User: The target is a bacterial ArsR family transcriptional regulator: MRRLERVLQALADPTRRRILDLLAEGDLAAGEIAAHFPAISRPAVSQHLAVLREAGLVRERREGRRRIYQLEPEPLRELWEGWLARYQRFWDDRLASLKRLVESADWEGEGQEEDGGSRIPPDRGGS

The starting antibody Fv, with its heavy (H:) and light (L:) chains each numbered sequentially, is: VH: EVQLVQSGAEVKKPGASVKVSCKASGYTSTKDYIHWVRQAPGQGLEWIGYIYPYNGKTTYRRKFQGRVTMTADTSTSTVYMELSSLRSEDTAVYYCARGRSWARSRGRLDYWGQGTLVTVSS VL: DVQVTQSPSSLSASVGDRVTITCRSSQSVEIFKGLNFLSWYLHKPGKAPQLLIYEISKRASGVPDRFSGSGSGTDFTLTISSLQPEDFATYYCQQDFFMLLTFGQGTKVEIK

A model of the two together, with the target as the first chain:
Amino acid sequence: MRRLERVLQALADPTRRRILDLLAEGDLAAGEIAAHFPAISRPAVSQHLAVLREAGLVRERREGRRRIYQLEPEPLRELWEGWLARYQRFWDDRLASLKRLVESADWEGEGQEEDGGSRIPPDRGGS
Amino acid sequence: EVQLVQSGAEVKKPGASVKVSCKASGYTSTKDYIHWVRQAPGQGLEWIGYIYPYNGKTTYRRKFQGRVTMTADTSTSTVYMELSSLRSEDTAVYYCARGRSWARSRGRLDYWGQGTLVTVSS
Amino acid sequence: DVQVTQSPSSLSASVGDRVTITCRSSQSVEIFKGLNFLSWYLHKPGKAPQLLIYEISKRASGVPDRFSGSGSGTDFTLTISSLQPEDFATYYCQQDFFMLLTFGQGTKVEIK
């Protein structure tokens, strides 16, 4: 599908991937996004946002005179479900095989902690 | 305070359609997501889909694609869910629920309507 | 599609008991952390569902501190430290996976 190819092309650039990482943490105005990339020009950031918007990976809304960008999750879910997820089964099979090999040696390394680790900070409240 | 007020109970025959409304007040915003969730008798909660009233974008669970249509009237702060080709299995309480527009809260259903019973019987 | 499975399907407990409900998802929450979240809801007969826990362990506004959530990856737990009479309800875990929401089948908690 042309949509899938457009998404893949948009994700090929490390600046665009970093923009998506920023937007995964919260919606940002174009100027706020640009502030994270001081080594590139404002027109270059705008071009990156245009590529992301064309791929459906970001969407904008107006709040007063500001243009706010938000991450659009559906194209990433379609990429995962339509292509990448079949490789998850491959990795799951390999991990299961490794687990069986370790367990058949009658010994398991006991590095287990009682807890899975600390959690990320709370979400931003209010709107 | 946020309120989601739904339209009243409906009785329908198989093959008909039903259109349930959900009116938002209080901290209403076209930038908040409105989800629809149903519960059939003796069953768990089942997510149907959402609408983003700001631009009318919808996403439906595949099971409902082709039978469900969600629309928004931003002038009245009202969202509608229409389910067509009704079957007895569609008998359920239908809820609307809010997700905030913030990146991490769009699928976090923090306020719910009171529910609308839709009964499909011959 | 993401599958979310709860255990047990139902349980009976006395006022004051510690209650533990588990949730397993077919998709790890460690993948795409900004687009993948786990929440818990309470649903009493005749009332709308109520958000209890979001982002695994954060209590929603007004939720008593006897409710706690924990877990990581694909395995999650809701704990009620001391069951109260008003806690009779069905509890649901819910995964938000890229704005596709999936509820577990529910766990009915009955007071013995």
């Amino acid at each position: 599908m042309r949509r899938l190819e457009r998404v893949l092309q948009a994700l090929a650039d490390p600046t665009r991937r970093r923009i998506l990482d920023l937007l995964a943490e919260g919606d940002l105005a174009a100027g706020e996004i640009a502030a994270h990339f001081p080594a590139i020009s404002r027109p270059a950031v705008s071009q990156h946002l245009a590529v992301l918007r064309e791929a459906g990976l970001v969407r904008e809304r107006r709040e007063g005179r500001r243009r706010i960008y938000q991450l659009e999750p559906e194209p990433l879910r379609e990429l995962w479900e339509g292509w990448l997820a079949r490789y998850q089964r491959f990795w799951d099979d390999r991990l299961a095989s490794l687990k069986r090999l370790v367990e058949s040696a009658d010994w398991e390394g006991e590095g287990q902690e009682e807890d899975g680790g600390s959690r990320i900070p709370p979400d931003r409240g209010g709107s | 305070e946020v309120q989601l007020v739904q339209s009243g109970a409906e009785v329908k025959k198989p093959g008909a359609s039903v259109k349930v409304s959900c009116k938002a007040s209080g901290y209403t915003s076209t930038k908040d997501y409105i989800h629809w969730v149903r519960q059939a008798p003796g069953q768990g909660l089942e997510w149907i889909g959402y609408i983003y009233p700001y631009n009318g974008k919808t996403t439906y669970r595949r099971k409902f694609q082709g039978r469900v249509t969600m629309t928004a009237d931003t002038s009245t702060s009202t969202v509608y869910m229409e389910l067509s080709s009704l079957r007895s299995e569609d008998t359920a309480v239908y809820y609307c629920a809010r997700g905030r527009s913030w990146a991490r809260s769009r699928g976090r259903l923090d306020y719910w309507g009171q529910g609308t019973l839709v009964t499909v019987s011959s | 599609d993401v599958q979310v499975t709860q255990s047990p399907s139902s349980l009976s407990a006395s006022v004051g008991d510690r209650v533990t409900i588990t949730c397993r998802s077919s998709q790890s929450v460690e993948i795409f952390k900004g687009l993948n979240f786990l929440s818990w809801y309470l649903h009493k007969p005749g009332k709308a569902p109520q958000l209890l826990i979001y982002e695994i362990s954060k209590r929603a506004s007004g939720v008593p501190d006897r409710f706690s959530g924990s877990g990581s990856g694909t395995d999650f737990t809701l704990t009620i430290s001391s069951l109260q009479p008003e806690d009779f309800a069905t509890y649901y875990c819910q995964q938000d996976f890229f704005m596709l929401l999936t509820f577990g089948q529910g766990t009915k908690v009955e007071i013995k």

Model: All structures and changes in binding described here are computed predictions, not measurements.

User: What happens when H:R104W and L:K58W are made together?

Model: This variant is predicted to bind far worse than the starting design, which stays in place. H:R104, in CDR-H3, forms a salt bridge with the target's E25, while L:K58, in CDR-L2, has no stable contact with the target. The model cannot place the double tryptophan variant reliably, so its contacts are unknown. Trading a charge pair for a bulky ring is a plausible cause, but the two swaps cannot be judged separately.

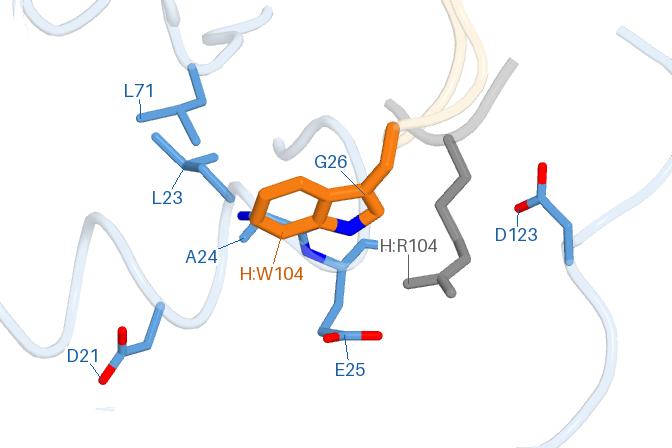
H:R104W is overlaid on the earlier pose, with the old side chain gray, the new one orange and target residues, including A24, E25 and G26, blue. Dashes in these pictures mark polar contacts in a single prediction; only those that persist from model to model count as bonds in the text.

User: What about H:N55D, in CDR-H2?

Model: The swap is predicted to be beneficial, and the variant becomes the best design so far. Asparagine only grazes the target's R59, whereas aspartate, nearly the same shape but negatively charged, forms a salt bridge with it. That pairing probably explains the gain. Elsewhere, H:K57 now rests against target R59 instead of E72, and H:R106 adds a hydrogen bond to target Q70.

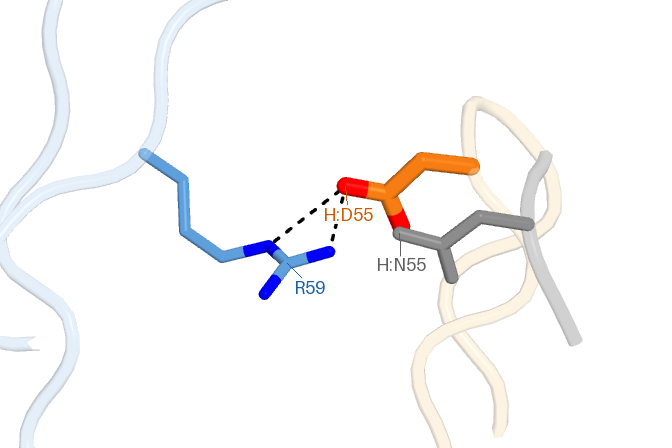
H:N55D is shown with the target's R59.

User: With that carried forward, how does H:Y52R fare in the same loop?

Model: By the model it is far less likely to bind, and it is dropped. Like the tyrosine, the arginine lies against the target's Q70 and hydrogen-bonds to it. It also gains a salt bridge with E72, but puts a positive charge close to R59. The pose shifts, and three contacts go: H:Y54 with the target's R62 backbone, H:K57 with R59, and H:R106 with Q70. Repulsion and rearrangement seem to outweigh the new bridge.

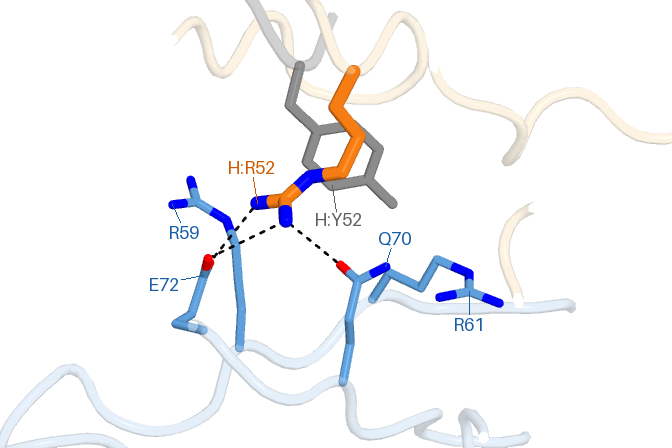
H:Y52R is shown among target residues R59, R61, Q70 and E72.

User: What does L:M99G do in CDR-L3?

Model: It is predicted to be neutral, so the methionine stays. L:M99 sits against the target's P73, which glycine hardly reaches, and the pose moves. Losing this nonpolar contact has little apparent cost, suggesting that the side chain is not a major anchor.

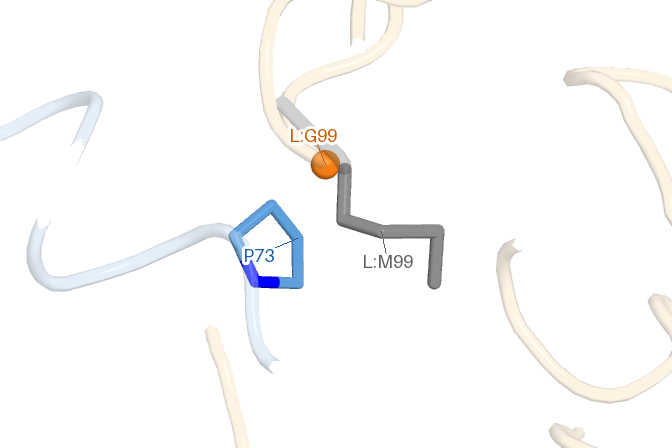
L:M99G is shown beside the target's P73.

User: And next door, L:L100D?

Model: Predicted binding is about the same, and the swap is not kept. Leucine packs against the target's R77, and aspartate preserves that contact while adding a salt bridge. The cost of stripping water from the charged groups may cancel their attraction, so an extra salt bridge need not mean a better design.

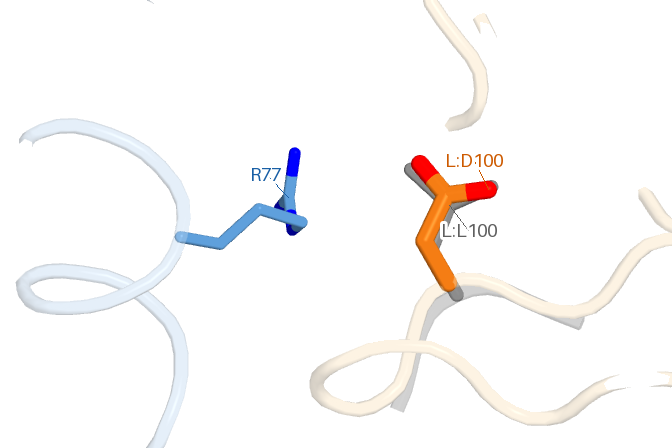
L:L100D is shown with the target's R77.

User: Back in CDR-H2, what is the effect of H:Y54E?

Model: This one is predicted to be deleterious, and the tyrosine is retained. H:Y54 lies along the target's R61 and hydrogen-bonds to the backbone of R62. Glutamate still touches R61 but loses that bond and, despite its charge, forms no salt bridge. It probably cannot replace the long reach and hydrogen-bond donor that tyrosine provides.

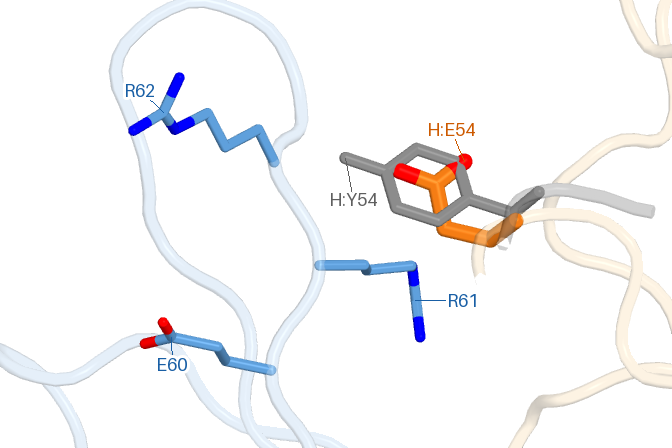
H:Y54E is shown with target residues E60, R61 and R62.

User: How does H:W102G, in CDR-H3, compare?

Model: The variant is predicted to bind better and is now the best design so far, carrying H:N55D and H:W102G. The tryptophan has no consistent target contact, and the glycine only brushes the target's D27. The pose changes, however, and the neighbouring H:A103 comes to rest on target A24. Removing a large ring, or making the backbone more flexible, may let the loop settle more comfortably.

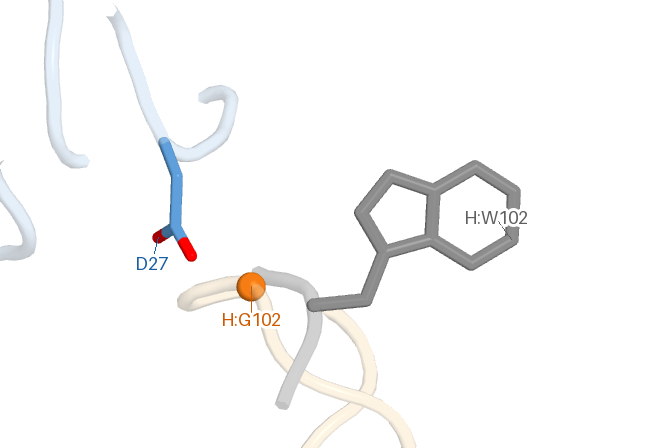
H:W102G is shown near the target's D27.

User: What if H:Y54F is combined with L:S28G on that design?

Model: The pair is predicted to bind worse, and neither swap is carried forward. Phenylalanine keeps the ring against the target's R61 but has no hydroxyl, and the hydrogen bond to the R62 backbone disappears. In CDR-L1, the glycine loses the serine's faint contact with target Q88. The missing hydrogen bond is the likelier cause, since H:Y54E loses it too, though this variant does not isolate it.

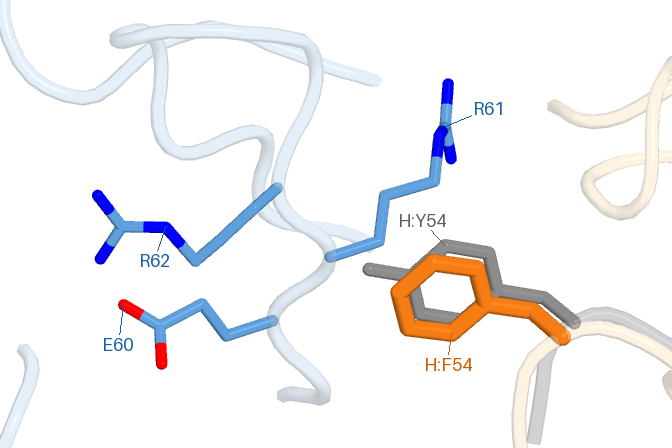
H:Y54F is shown beside the target's E60, R61 and R62.

User: And H:Y54G alone?

Model: It is less likely to bind, by the model, and is set aside. Glycine keeps neither of the tyrosine's contacts with target R61 and R62. Its neighbours change as well: H:K31 packs against the target's E63 instead of R61, and H:Y52 loses its packing against Q70. The ring may therefore help seat nearby side chains on these strands.

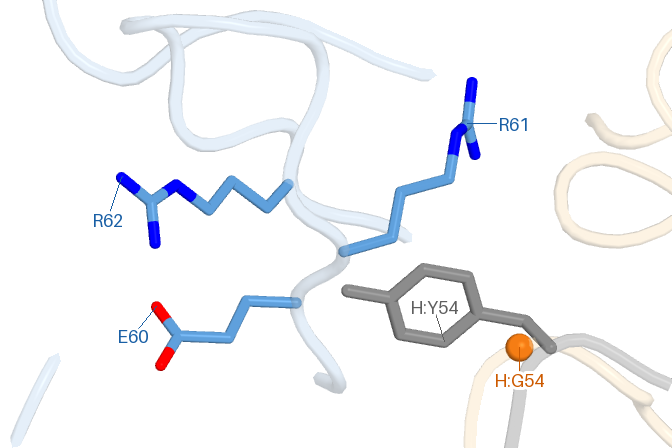
H:Y54G is shown with the target's E60, R61 and R62.

User: What comes of H:K31S together with L:L100V?

Model: Together they are predicted to be beneficial, and both join the best design so far. H:K31, in CDR-H1, has a salt bridge with the target's E63, but it also presses against R61, bringing two positive charges close. Serine keeps the R61 contact and gives up both the bridge and the repulsion. In CDR-L3, valine packs against target R77 as leucine does. Relief of the repulsion is a reasonable explanation, but neither swap is tested alone.

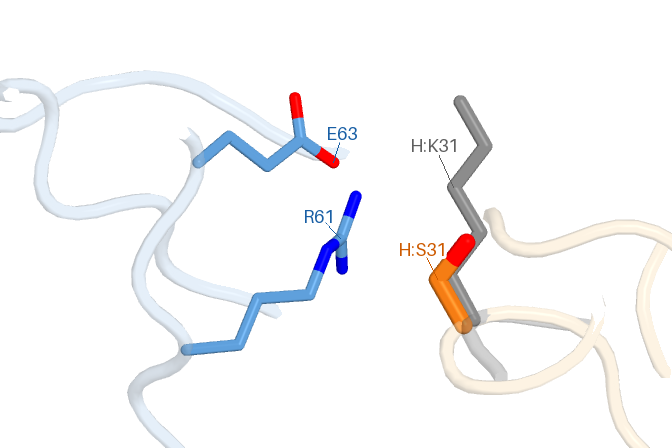
H:K31S is shown with target residues R61 and E63.

User: From there, how does H:K57Y do in CDR-H2?

Model: It is predicted to bind worse, so the lysine remains. H:K57 leans on the target's R59 and forms a salt bridge with E74. Tyrosine touches both R59 and E72, but offers E74 only a hydrogen bond. The pose shifts, and H:R104 stops packing against target E25. The added contact apparently does not make up for the lost charge pair.

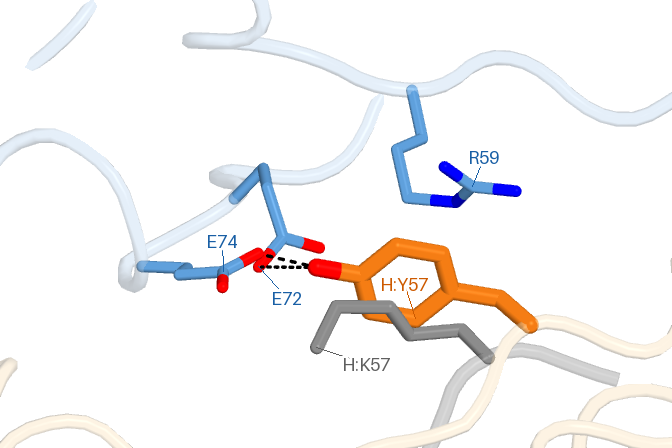
H:K57Y is shown among the target's R59, E72 and E74.

User: What about L:I31P, in CDR-L1?

Model: The prediction is neutral, and the best design so far is unchanged. Although L:I31 touches the target's W80 in the starting design, it has no lasting contact in the current one, and neither does proline. The pose moves, but with no contact at stake the position seems to tolerate a more rigid residue.

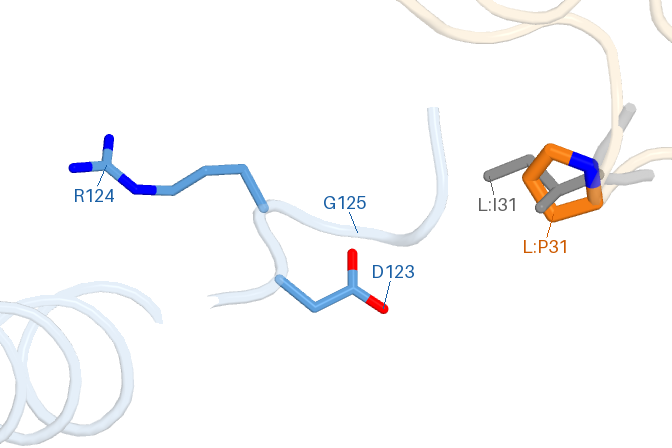
L:I31P is shown with target residues D123, R124 and G125.

User: What does reversing a charge with H:K57E do?

Model: The swap is predicted to be strongly deleterious and is discarded. Glutamate still lies against the target's R59, but the salt bridge with E74 is gone. In the shifted pose, H:R106 loses its hydrogen bond to target Q70, and the L:F98 backbone loses its bond to R77. New contacts, from H:Y52 to target R59 and from the H:G102 backbone to D27, do not compensate. Together with H:K57Y, this suggests that E74 favors a positive partner and tolerates a negative one least.

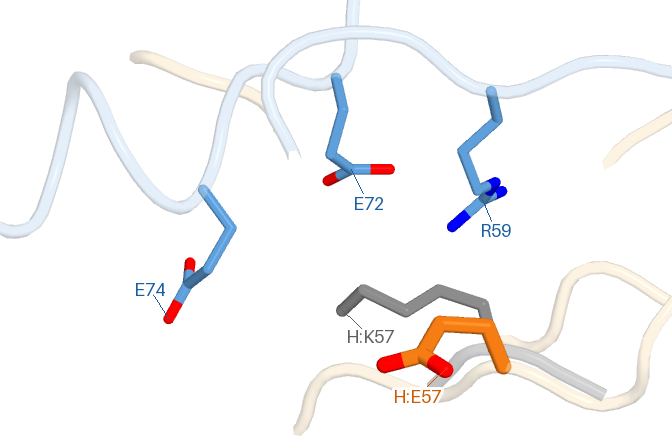
H:K57E is shown with the target's R59, E72 and E74.

User: And H:S31G, in CDR-H1?

Model: By the model, the variant is about as likely to bind, so the serine stays. Serine rests against the target's R61, while glycine just skims it in a shifted pose. That small contact appears to contribute little, which fits the idea that avoiding a positive charge here matters more than having serine itself.

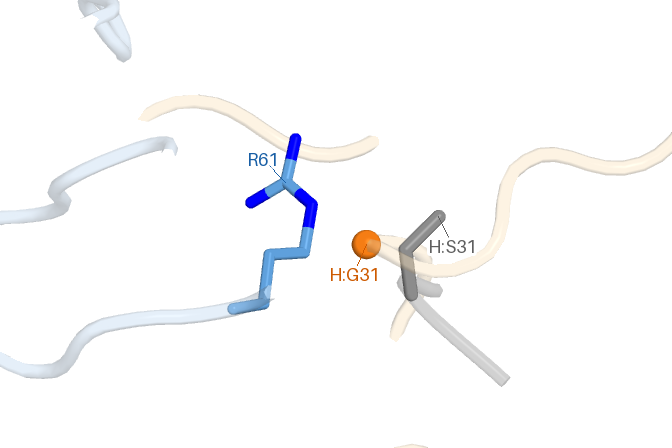
H:S31G is shown beside the target's R61.

User: How does H:Y54A turn out?

Model: Predicted binding is worse, and the swap is not adopted. Alanine's methyl group makes no stable target contact, so the packing against R61 and the bond to the R62 backbone both vanish, and the pose changes. Glutamate, phenylalanine, glycine and alanine all lose that hydrogen bond, which points to it as an important part of the tyrosine's role.

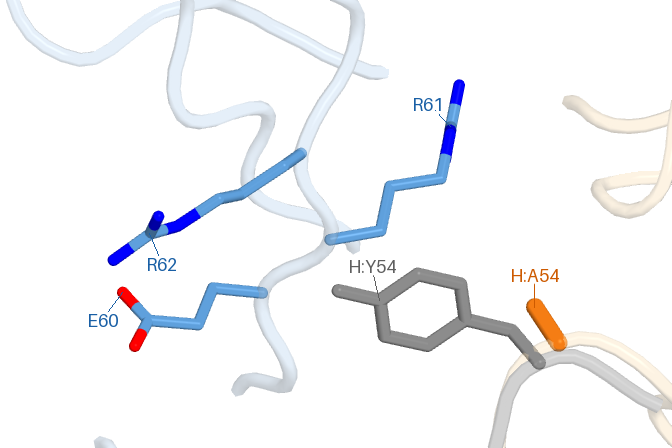
H:Y54A is shown near target residues E60, R61 and R62.

User: What about two swaps in CDR-L1, L:F32Y and L:L35V?

Model: The combination is predicted to be neutral and is not kept. L:F32 packs against the target's W80, whereas tyrosine finds no steady partner. L:L35 covers target L71 and P73, which the shorter valine scarcely reaches. Meanwhile L:K33 gains a salt bridge with target E25. That may offset the lost packing, or the packing may be worth little, and this variant cannot tell the two apart.

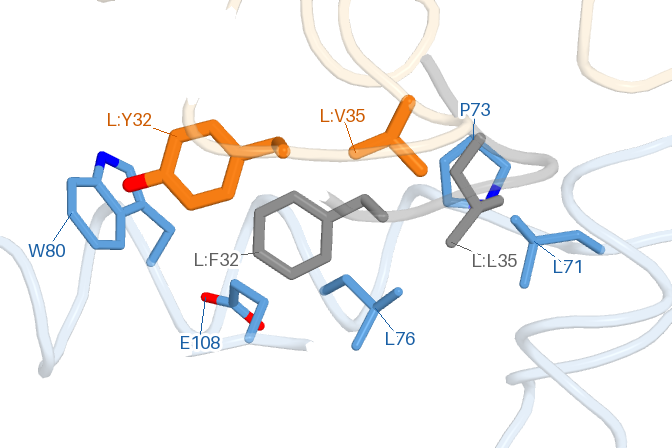
L:F32Y and L:L35V are shown with target residues including L71, P73 and W80.

User: What is the result of H:Y52L, in CDR-H2?

Model: It is predicted to be deleterious, so the tyrosine is kept. H:Y52 both packs against the target's Q70 and hydrogen-bonds to it. Leucine is shorter, has no polar group on its side chain, and makes only glancing contact with R59 and Q70. Losing the hold on Q70 probably accounts for the decline, although H:Y52R shows that keeping it is not sufficient.

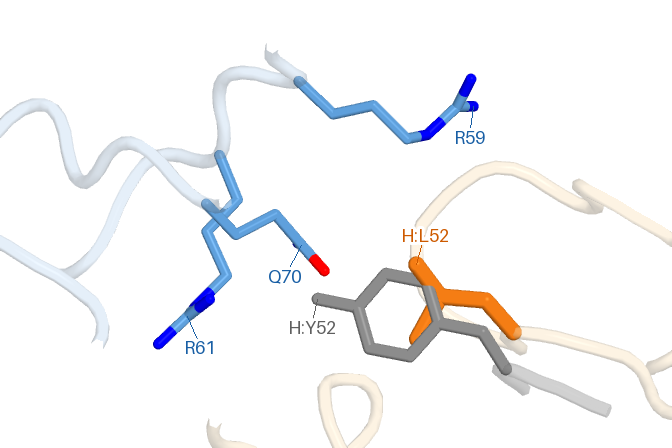
H:Y52L is shown with the target's R59, R61 and Q70.

User: Which design is best overall?

Model: The design carrying H:K31S, H:N55D, H:W102G and L:L100V is predicted to bind far better than the start, and its interface is modelled with confidence. Its sequence is: VH: EVQLVQSGAEVKKPGASVKVSCKASGYTSTSDYIHWVRQAPGQGLEWIGYIYPYDGKTTYRRKFQGRVTMTADTSTSTVYMELSSLRSEDTAVYYCARGRSGARSRGRLDYWGQGTLVTVSS VL: DVQVTQSPSSLSASVGDRVTITCRSSQSVEIFKGLNFLSWYLHKPGKAPQLLIYEISKRASGVPDRFSGSGSGTDFTLTISSLQPEDFATYYCQQDFFMVLTFGQGTKVEIK

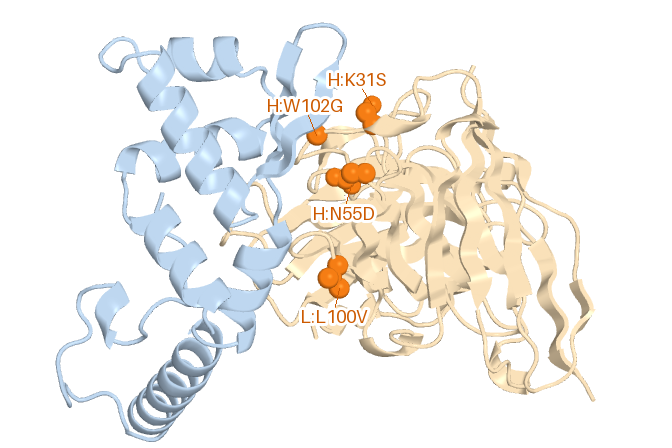
The whole final complex is shown with the target pale blue, the binder pale orange and the side chains that differ from the start as orange spheres.

User: So what does this target want from a binder?

Model: The predictions put the most weight on CDR-H2, which meets the target's strands and nearby E74. They favor tyrosine at H:52 for Q70, tyrosine at H:54 for R61 and the R62 backbone, aspartate at H:55 for R59, and a positive lysine at H:57 for E74. A small uncharged residue suits H:31, and glycine is preferred to tryptophan at H:102. The arginine at H:104, paired with target E25, looks worth keeping, though the evidence comes from a double swap. H:Y33 and H:R106 also hydrogen-bond to target Q70, but no variant tests them.

The light chain lays mostly nonpolar side chains over the target's P73, L76, R77 and W80, including the untested rings of L:F97 and L:F98. This side appears more tolerant, with little predicted change from the neutral swaps at L:31, L:32, L:35, L:99 and L:100.

The predictions argue against a positive charge at H:52 beside target R59, and probably at H:31 beside R61. They also disfavor removing or reversing the charge at H:57, and giving up the hydrogen bonds of H:Y52 and H:Y54.